Q: What is the target, and where does the binder sit?

A: It is a Bacillales protein annotated as methenyltetrahydrofolate cyclohydrolase/5,10-methylenetetrahydrofolate dehydrogenase (NADP+). The site is mostly helical, with nonpolar side chains lying among charged and polar ones. A 78-residue minibinder meets it with its second and third helices.

Q: Here is the target: MLFLIRATVHQQNLSNEELWTLWENEITIAKKAMESGKIISAYKVAGSKEVVLIYQADSHDELDRVFTAQLPLADYLTINEMTPIRPYLDFAEDVINRWGKKHNKNN

And here is the starting binder: STLLEELKDRIRRFARRSGNISEETIEIMVEFVEESLGPPNPSDSDFAAVDGFLSMYYSDFSDEEVDEIKALLRRIRQ

Computed backbone of the complex, before any changes:
């Protein structure tokens, strides 16, 4: 299942060095997740401490575990958006085929 | 270390048993464990990074298999 995730990183009581150290650890994880296909794409919002990514999750429990508890920045994140999405061309095919209810009458 | 090799072998076995994790992904998991924990005196951040990445796949493992992975991580950390 694909999810559009928009998150804000909050510095809170961290020093600048503490924030960048935690974020560096999170970047290490994100690179491996991109190699393995858990992160499809990821973007840093220029000029703010926001990130936007497309994440491949197998359950809601995984989303909670990863983004609430397990990531280095988990205690410093607000999840602004977690929206279920699907590939547009899969939707397009379903529309063309009416979700398998259309049949060809030319034959 | 012997414990590190045991952890890598358990990850391979559990991931293969699941049937949902490609061999390429298993190699990425094992490589990350080696890169992070193989150097001498791995930091608390190194252990957290390994657990953080592997946690993206814990749904593919049984609760017992996850507990075994976490137990090995604790033993290596000591």
């Amino acid at each position: 299942m694909l999810f559009l995730i928009r998150a804000t990183v909050h510095q809170q009581n961290l020093s600048n060095e503490e924030l960048w150290t935690l974020w560096e650890n999170e970047i290490t994880i994100a690179k491996k997740a991109m190699e393995s296909g858990k992160i499809i794409s990821a973007y840093k919002v220029a000029g703010s401490k926001e990130v936007v990514l497309i994440y491949q999750a197998d359950s809601h429990d995984e989303l909670d575990r990863v983004f609430t508890a397990q990531l280095p920045l988990a205690d410093y994140l607000t999840i602004n958006e977690m929206t279920p999405i699907r590939p547009y061309l899969d939707f397009a095919e379903d529309v063309i085929n009416r979700w398998g209810k259309k049949h060809n009458k030319n034959n | 270390s012997t414990l590190l090799e045991e952890l890598k072998d358990r990850i391979r076995r559990f991931a293969r048993r699941s049937g949902n994790i490609s061999e390429e992904t298993i190699e990425i998991m094992v490589e990350f464990v080696e890169e992070s924990l193989g150097p001498p005196n791995p930091s608390d951040s190194d252990f957290a990074a390994v657990d953080g990445f592997l946690s993206m796949y814990y749904s593919d493992f049984s609760d017992e298999e996850v507990d075994e992975i976490k137990a090995l991580l604790r033993r290596i950390r000591q």

How is each mutant judged?

A: Against the incumbent, the best design so far. Every structure and effect is a computed prediction, unconfirmed by experiment.

Q: What does S55→L + M56→K + Y58→W + S59→V do in the binder's third helix?

A: The predicted effect is strongly negative, and the mutant cannot be placed reliably. In the starting design, binder S55, Y58 and S59 all contact target R65, while M56 nestles against target A33, K38, Y55 and V66. Lysine plausibly suits that largely nonpolar spot poorly, especially beside another lysine, but no mutation is isolated here.

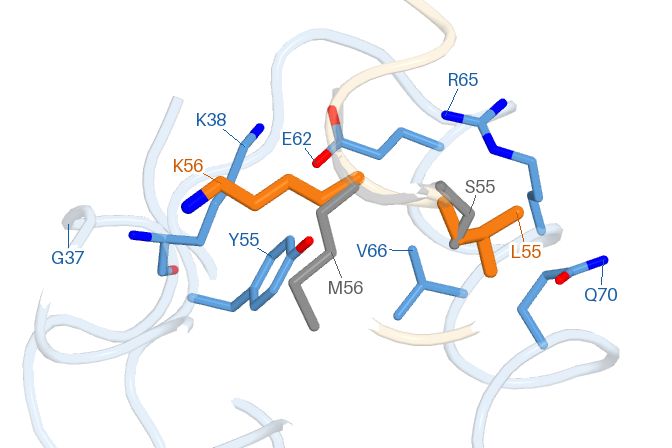
M56→K and S55→L laid onto the incumbent's pose near target K38, Y55 and R65, with old side chains gray, new ones orange and target residues blue. Throughout, dashed lines are the polar contacts of just the one model drawn; the discussion ignores those that don't recur across predictions.

Q: And D51→A alone, in the same helix?

A: The predicted effect is neutral, so the starting design stays. The aspartate only grazes target Q70 and alanine makes no lasting contact, so there seems little to lose.

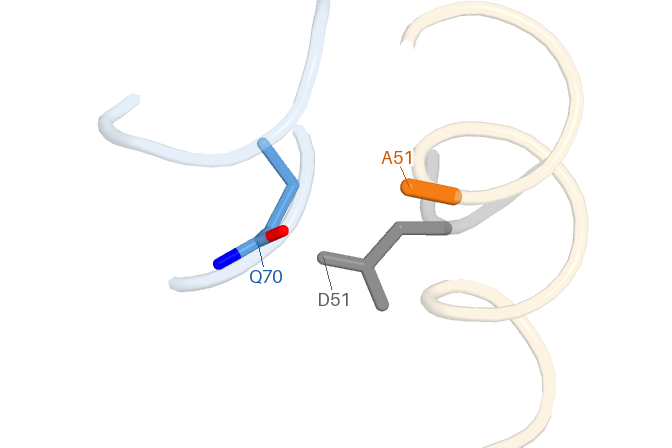
D51→A beside target Q70.

Q: What about its neighbour, G52→A?

A: Here the predicted effect is strongly positive, and this mutant becomes the incumbent. Glycine hardly reaches target I29 and Q70, whereas alanine rests against Q70. The added methyl probably fills a small gap, and alanine also favors a helix more than glycine does. The gain comes despite binder S45 losing its hydrogen bond to target N25.

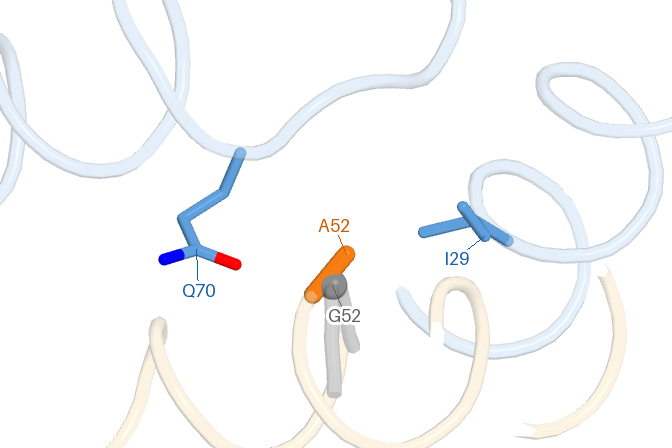
G52→A with target I29 and Q70.

Q: How does I28→A + E35→W + A52→G + D60→A fare, across the second and third helices?

A: It has a large negative predicted effect, with no dependable pose. The mutations remove the methyl just gained, shorten a side chain lying against target E35 and S36, and eliminate the binder's salt bridge to target K32. Removing the acid near target D58 evidently cannot compensate.

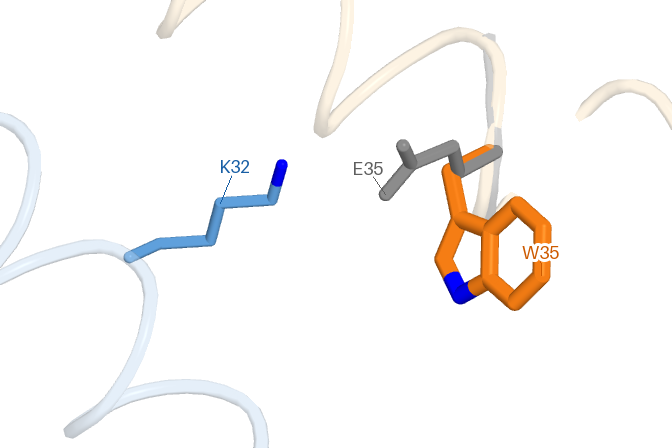
Binder E35→W laid onto the incumbent's pose beside target K32.

Q: What happens with A49→L + S55→Q + D60→T in the third helix?

A: The predicted effect is strongly negative. Locally it looks attractive: leucine reaches target N25 as well as I29, glutamine adds a hydrogen bond to target R65, and threonine removes the charge near target D58. Binder T25 also bonds to the backbone of target S36. However, binder A52 loses its packing against target Q70, as does Y58 against target R65. The larger side chains may shift the helix out of its close fit.

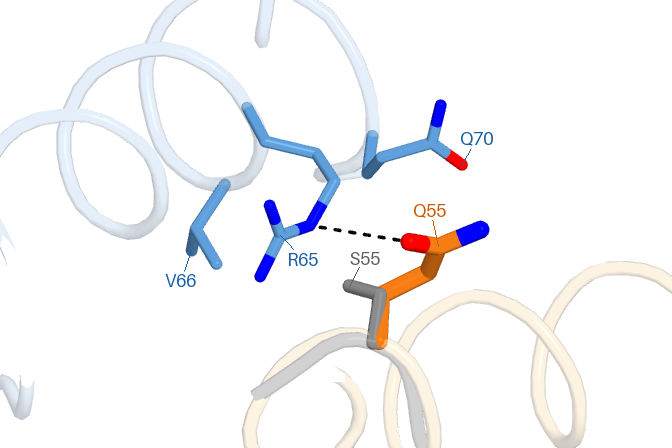
S55→Q with target R65, V66 and Q70.

Q: And N20→R + I28→V + A49→N, spanning a loop and both interface helices?

A: The predicted effect is positive, and all three are carried forward. Binder N49 keeps alanine's contact with target I29 while packing and hydrogen bonding with target N25, and binder S45 regains its own bond to N25. V28 retains target E35 and S36 and adds K32. R20, in the loop, has no stable contact. Pairing two asparagine amides is a plausible source of the gain, though the credit cannot be divided.

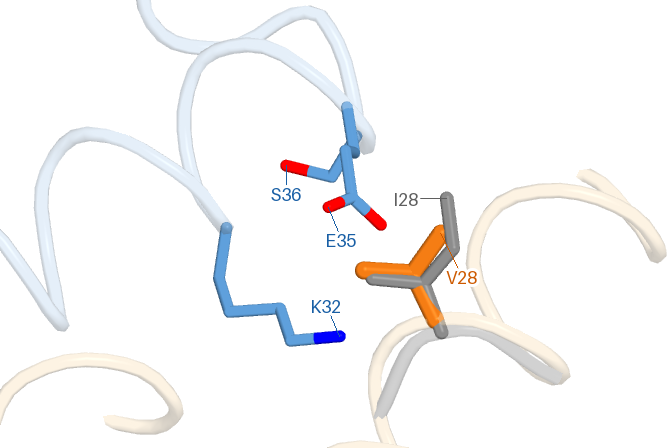
I28→V with target K32, E35 and S36.

Q: What of the conservative third-helix set D51→E + Y57→F + Y58→F?

A: It comes out neutral in the prediction, and the incumbent stays. Binder E51 still only brushes target Q70. F57 loses the hydrogen bond to target S36, but the two rings remain against target K38 and R65, and binder S59 gains a bond to target S59. The rings may matter more than their hydroxyls.

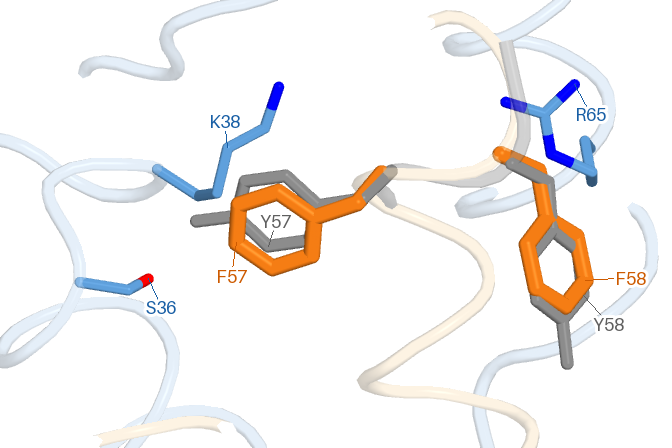
Y57→F and Y58→F with target S36, K38 and R65.

Q: What about E24→N + T25→A + D51→L + Y58→F, two in each interface helix?

A: A positive predicted effect makes this the new incumbent. Binder N24 hydrogen bonds to the backbone of target E35, where glutamate had no regular contact, while A25 gives up threonine's bond to the backbone of target S36. L51 just skims target Q70, F58 stays against target R65, and the bond between the two S59 residues appears again. Replacing an acid with a hydrogen bond donor near an acidic target residue may help, but that is not tested alone.

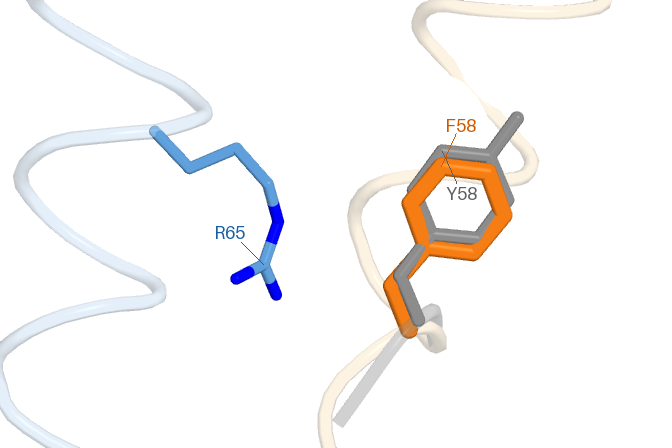
Y58→F beside target R65.

Q: How does N49→T + L51→D + D60→T do in the third helix?

A: Its predicted effect is negative. Binder T49 still touches target N25 and I29 but lacks the hydrogen bond to N25, which may explain the drop. Position 51 remains marginal at target Q70. Neither removing the charge near target D58 nor a new contact between binder F53 and target I29 rescues the mutant.

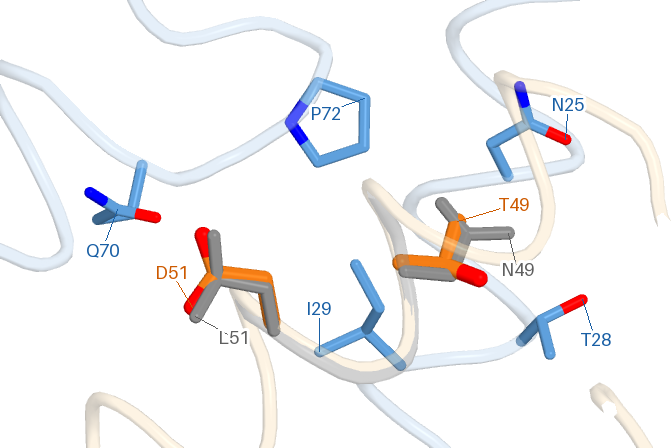
N49→T and L51→D with target N25, I29 and Q70.

Q: And E5→D + A48→R + S59→D, in the first and third helices?

A: The prediction is essentially unchanged. Binder positions 5 and 48 hold no persistent contact before or after. D59 keeps the bond to target S59 and trades a hydrogen bond to target R65 for a salt bridge, but it also sits near target E62. Attraction and repulsion may cancel.

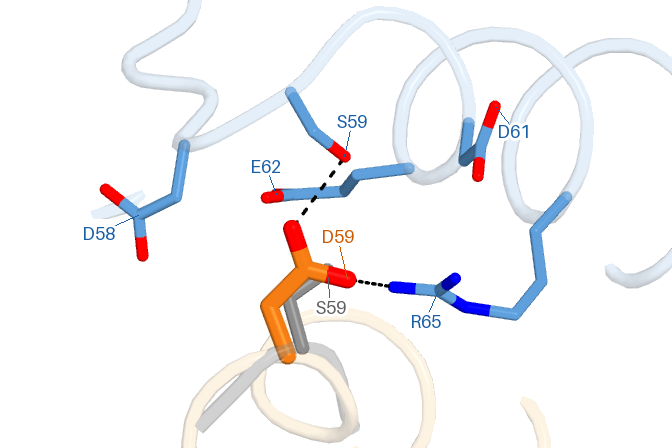
Binder S59→D with target S59, E62 and R65.

Q: What does E31→V + E35→D + S55→Y + M56→R do across the interface helices?

A: The predicted effect is negative and large, leaving no trustworthy pose. Valine removes an acid near target E35, but aspartate shortens the binder's salt bridge partner for target K32, and tyrosine adds bulk where serine fits against target R65 and Q70. Arginine brings charge to methionine's largely nonpolar site. Any of those three could be responsible.

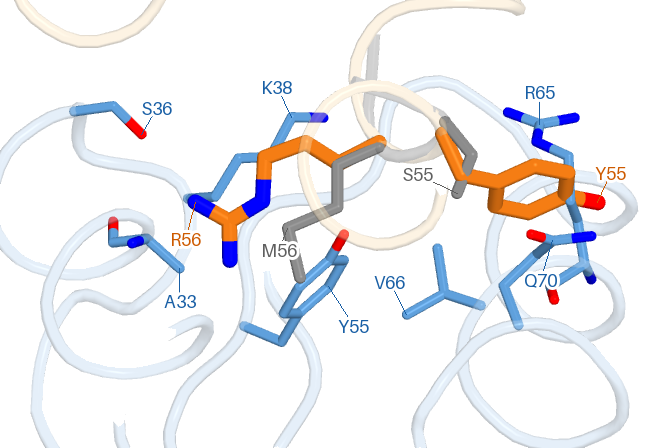
M56→R and S55→Y laid onto the incumbent's pose near target K38, Y55, R65 and Q70.

Q: And N24→K + Y57→F + S59→D + D60→N?

A: The net predicted effect is neutral. Binder N60 replaces a like-charge pairing with a hydrogen bond to target D58, and D59 bridges to target R65 while approaching E62. Meanwhile, K24 and F57 forfeit hydrogen bonds to target E35 and S36, and binder S55 stops packing against target Q70. Gains and losses appear to balance.

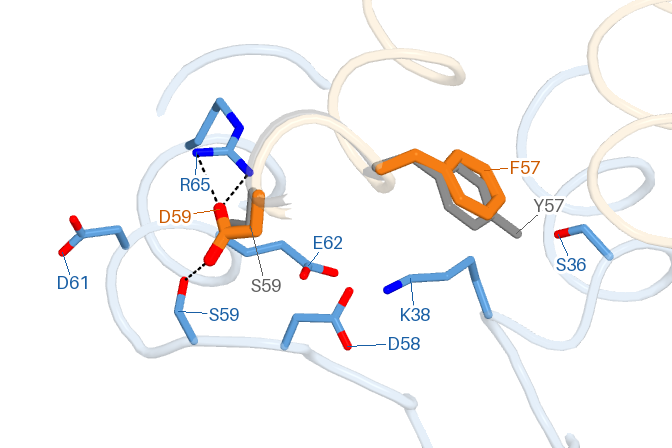
Binder S59→D and Y57→F with target S36, K38, D58, E62 and R65.

Q: What about A48→R + S59→D + D63→P, which reaches into the fourth helix?

A: This too is predicted to be neutral. Binder positions 48 and 63 do not engage the target steadily in either form, and D59 again has both target R65 and E62 nearby.

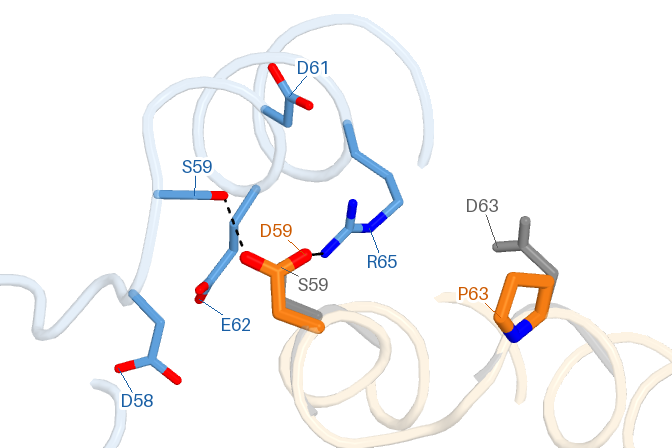
Binder S59→D and D63→P, with target S59, E62 and R65.

Q: How does V28→E + S45→F + F53→N + D60→P fare?

A: A strongly negative effect is predicted, and the placement becomes uncertain. In the incumbent, V28 and F53 together cover target K32, A33, E35 and S36. Polar replacements probably spoil that packing, with glutamate also approaching target E35. Proline may distort the third helix, and phenylalanine adds bulk where serine lightly touches target N25. These causes cannot be separated.

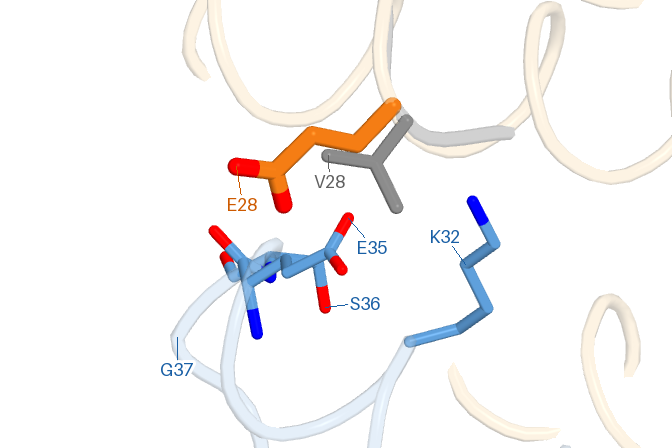
V28→E laid onto the incumbent's pose near target K32, E35 and S36.

Q: What does binder S59→D do by itself?

A: Its predicted effect is neutral. The bond to target S59 persists, and the salt bridge to target R65 brings no advantage over serine's hydrogen bond, perhaps because target E62 is close.

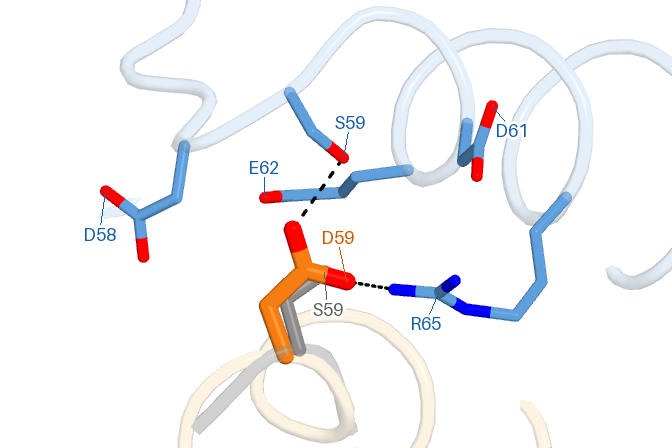
Binder S59→D among target D58, S59, D61, E62 and R65.

Q: And A48→R by itself?

A: No appreciable effect is predicted. Neither side chain settles against the target, which fits that indifference.

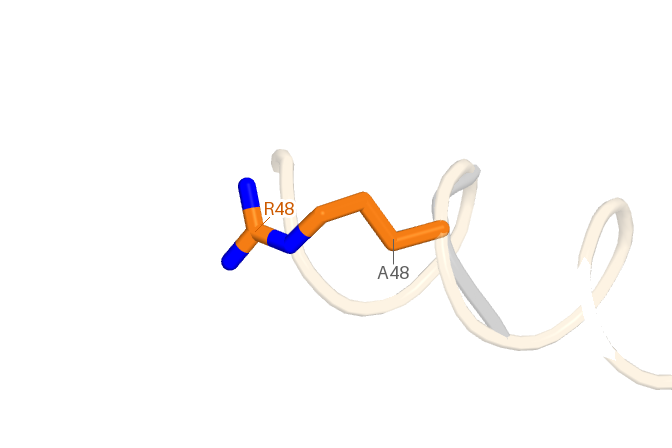
A48→R, with no target residue near enough to draw.

Q: Which design comes out best overall?

A: The one carrying N20→R + E24→N + T25→A + I28→V + A49→N + D51→L + G52→A + Y58→F. Relative to the start, the predicted effect is strongly positive, and the interface is modelled with confidence. Its sequence is: STLLEELKDRIRRFARRSGRISENAIEVMVEFVEESLGPPNPSDSDFANVLAFLSMYFSDFSDEEVDEIKALLRRIRQ

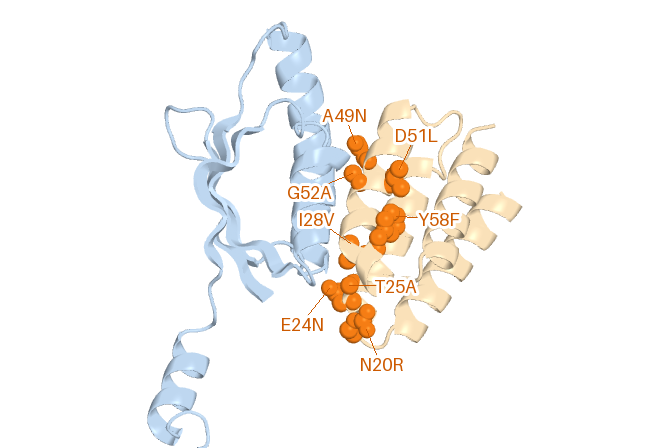
The final complex, with the target pale blue, the binder pale orange and side chains that differ from the start as orange spheres.

Q: So what does this target want from a binder?

A: The predictions favor close packing edged by hydrogen bonds. The clearest preference is alanine over glycine at binder position 52, against target Q70. Combined mutations suggest keeping nonpolar V28, F53 and M56, a small S55 beside target R65, and binder E35 for its salt bridge to target K32. They also favor asparagines at 49 and 24, bonding to target N25 and the backbone of target E35. Aromatic rings at binder 57 and 58 lie against target K38 and R65. Binder F32 covers target T28 and K32, though it is never varied.

Mutants with charge at 28 or 56, bulk at 55 or a polar residue at 53 fare badly, always alongside other mutations, so the predictions argue tentatively against those choices. Arginine at 48 and aspartate at 59 offer no predicted gain, and no mutant that removes binder D60 improves on its incumbent, despite the neighbouring target acid.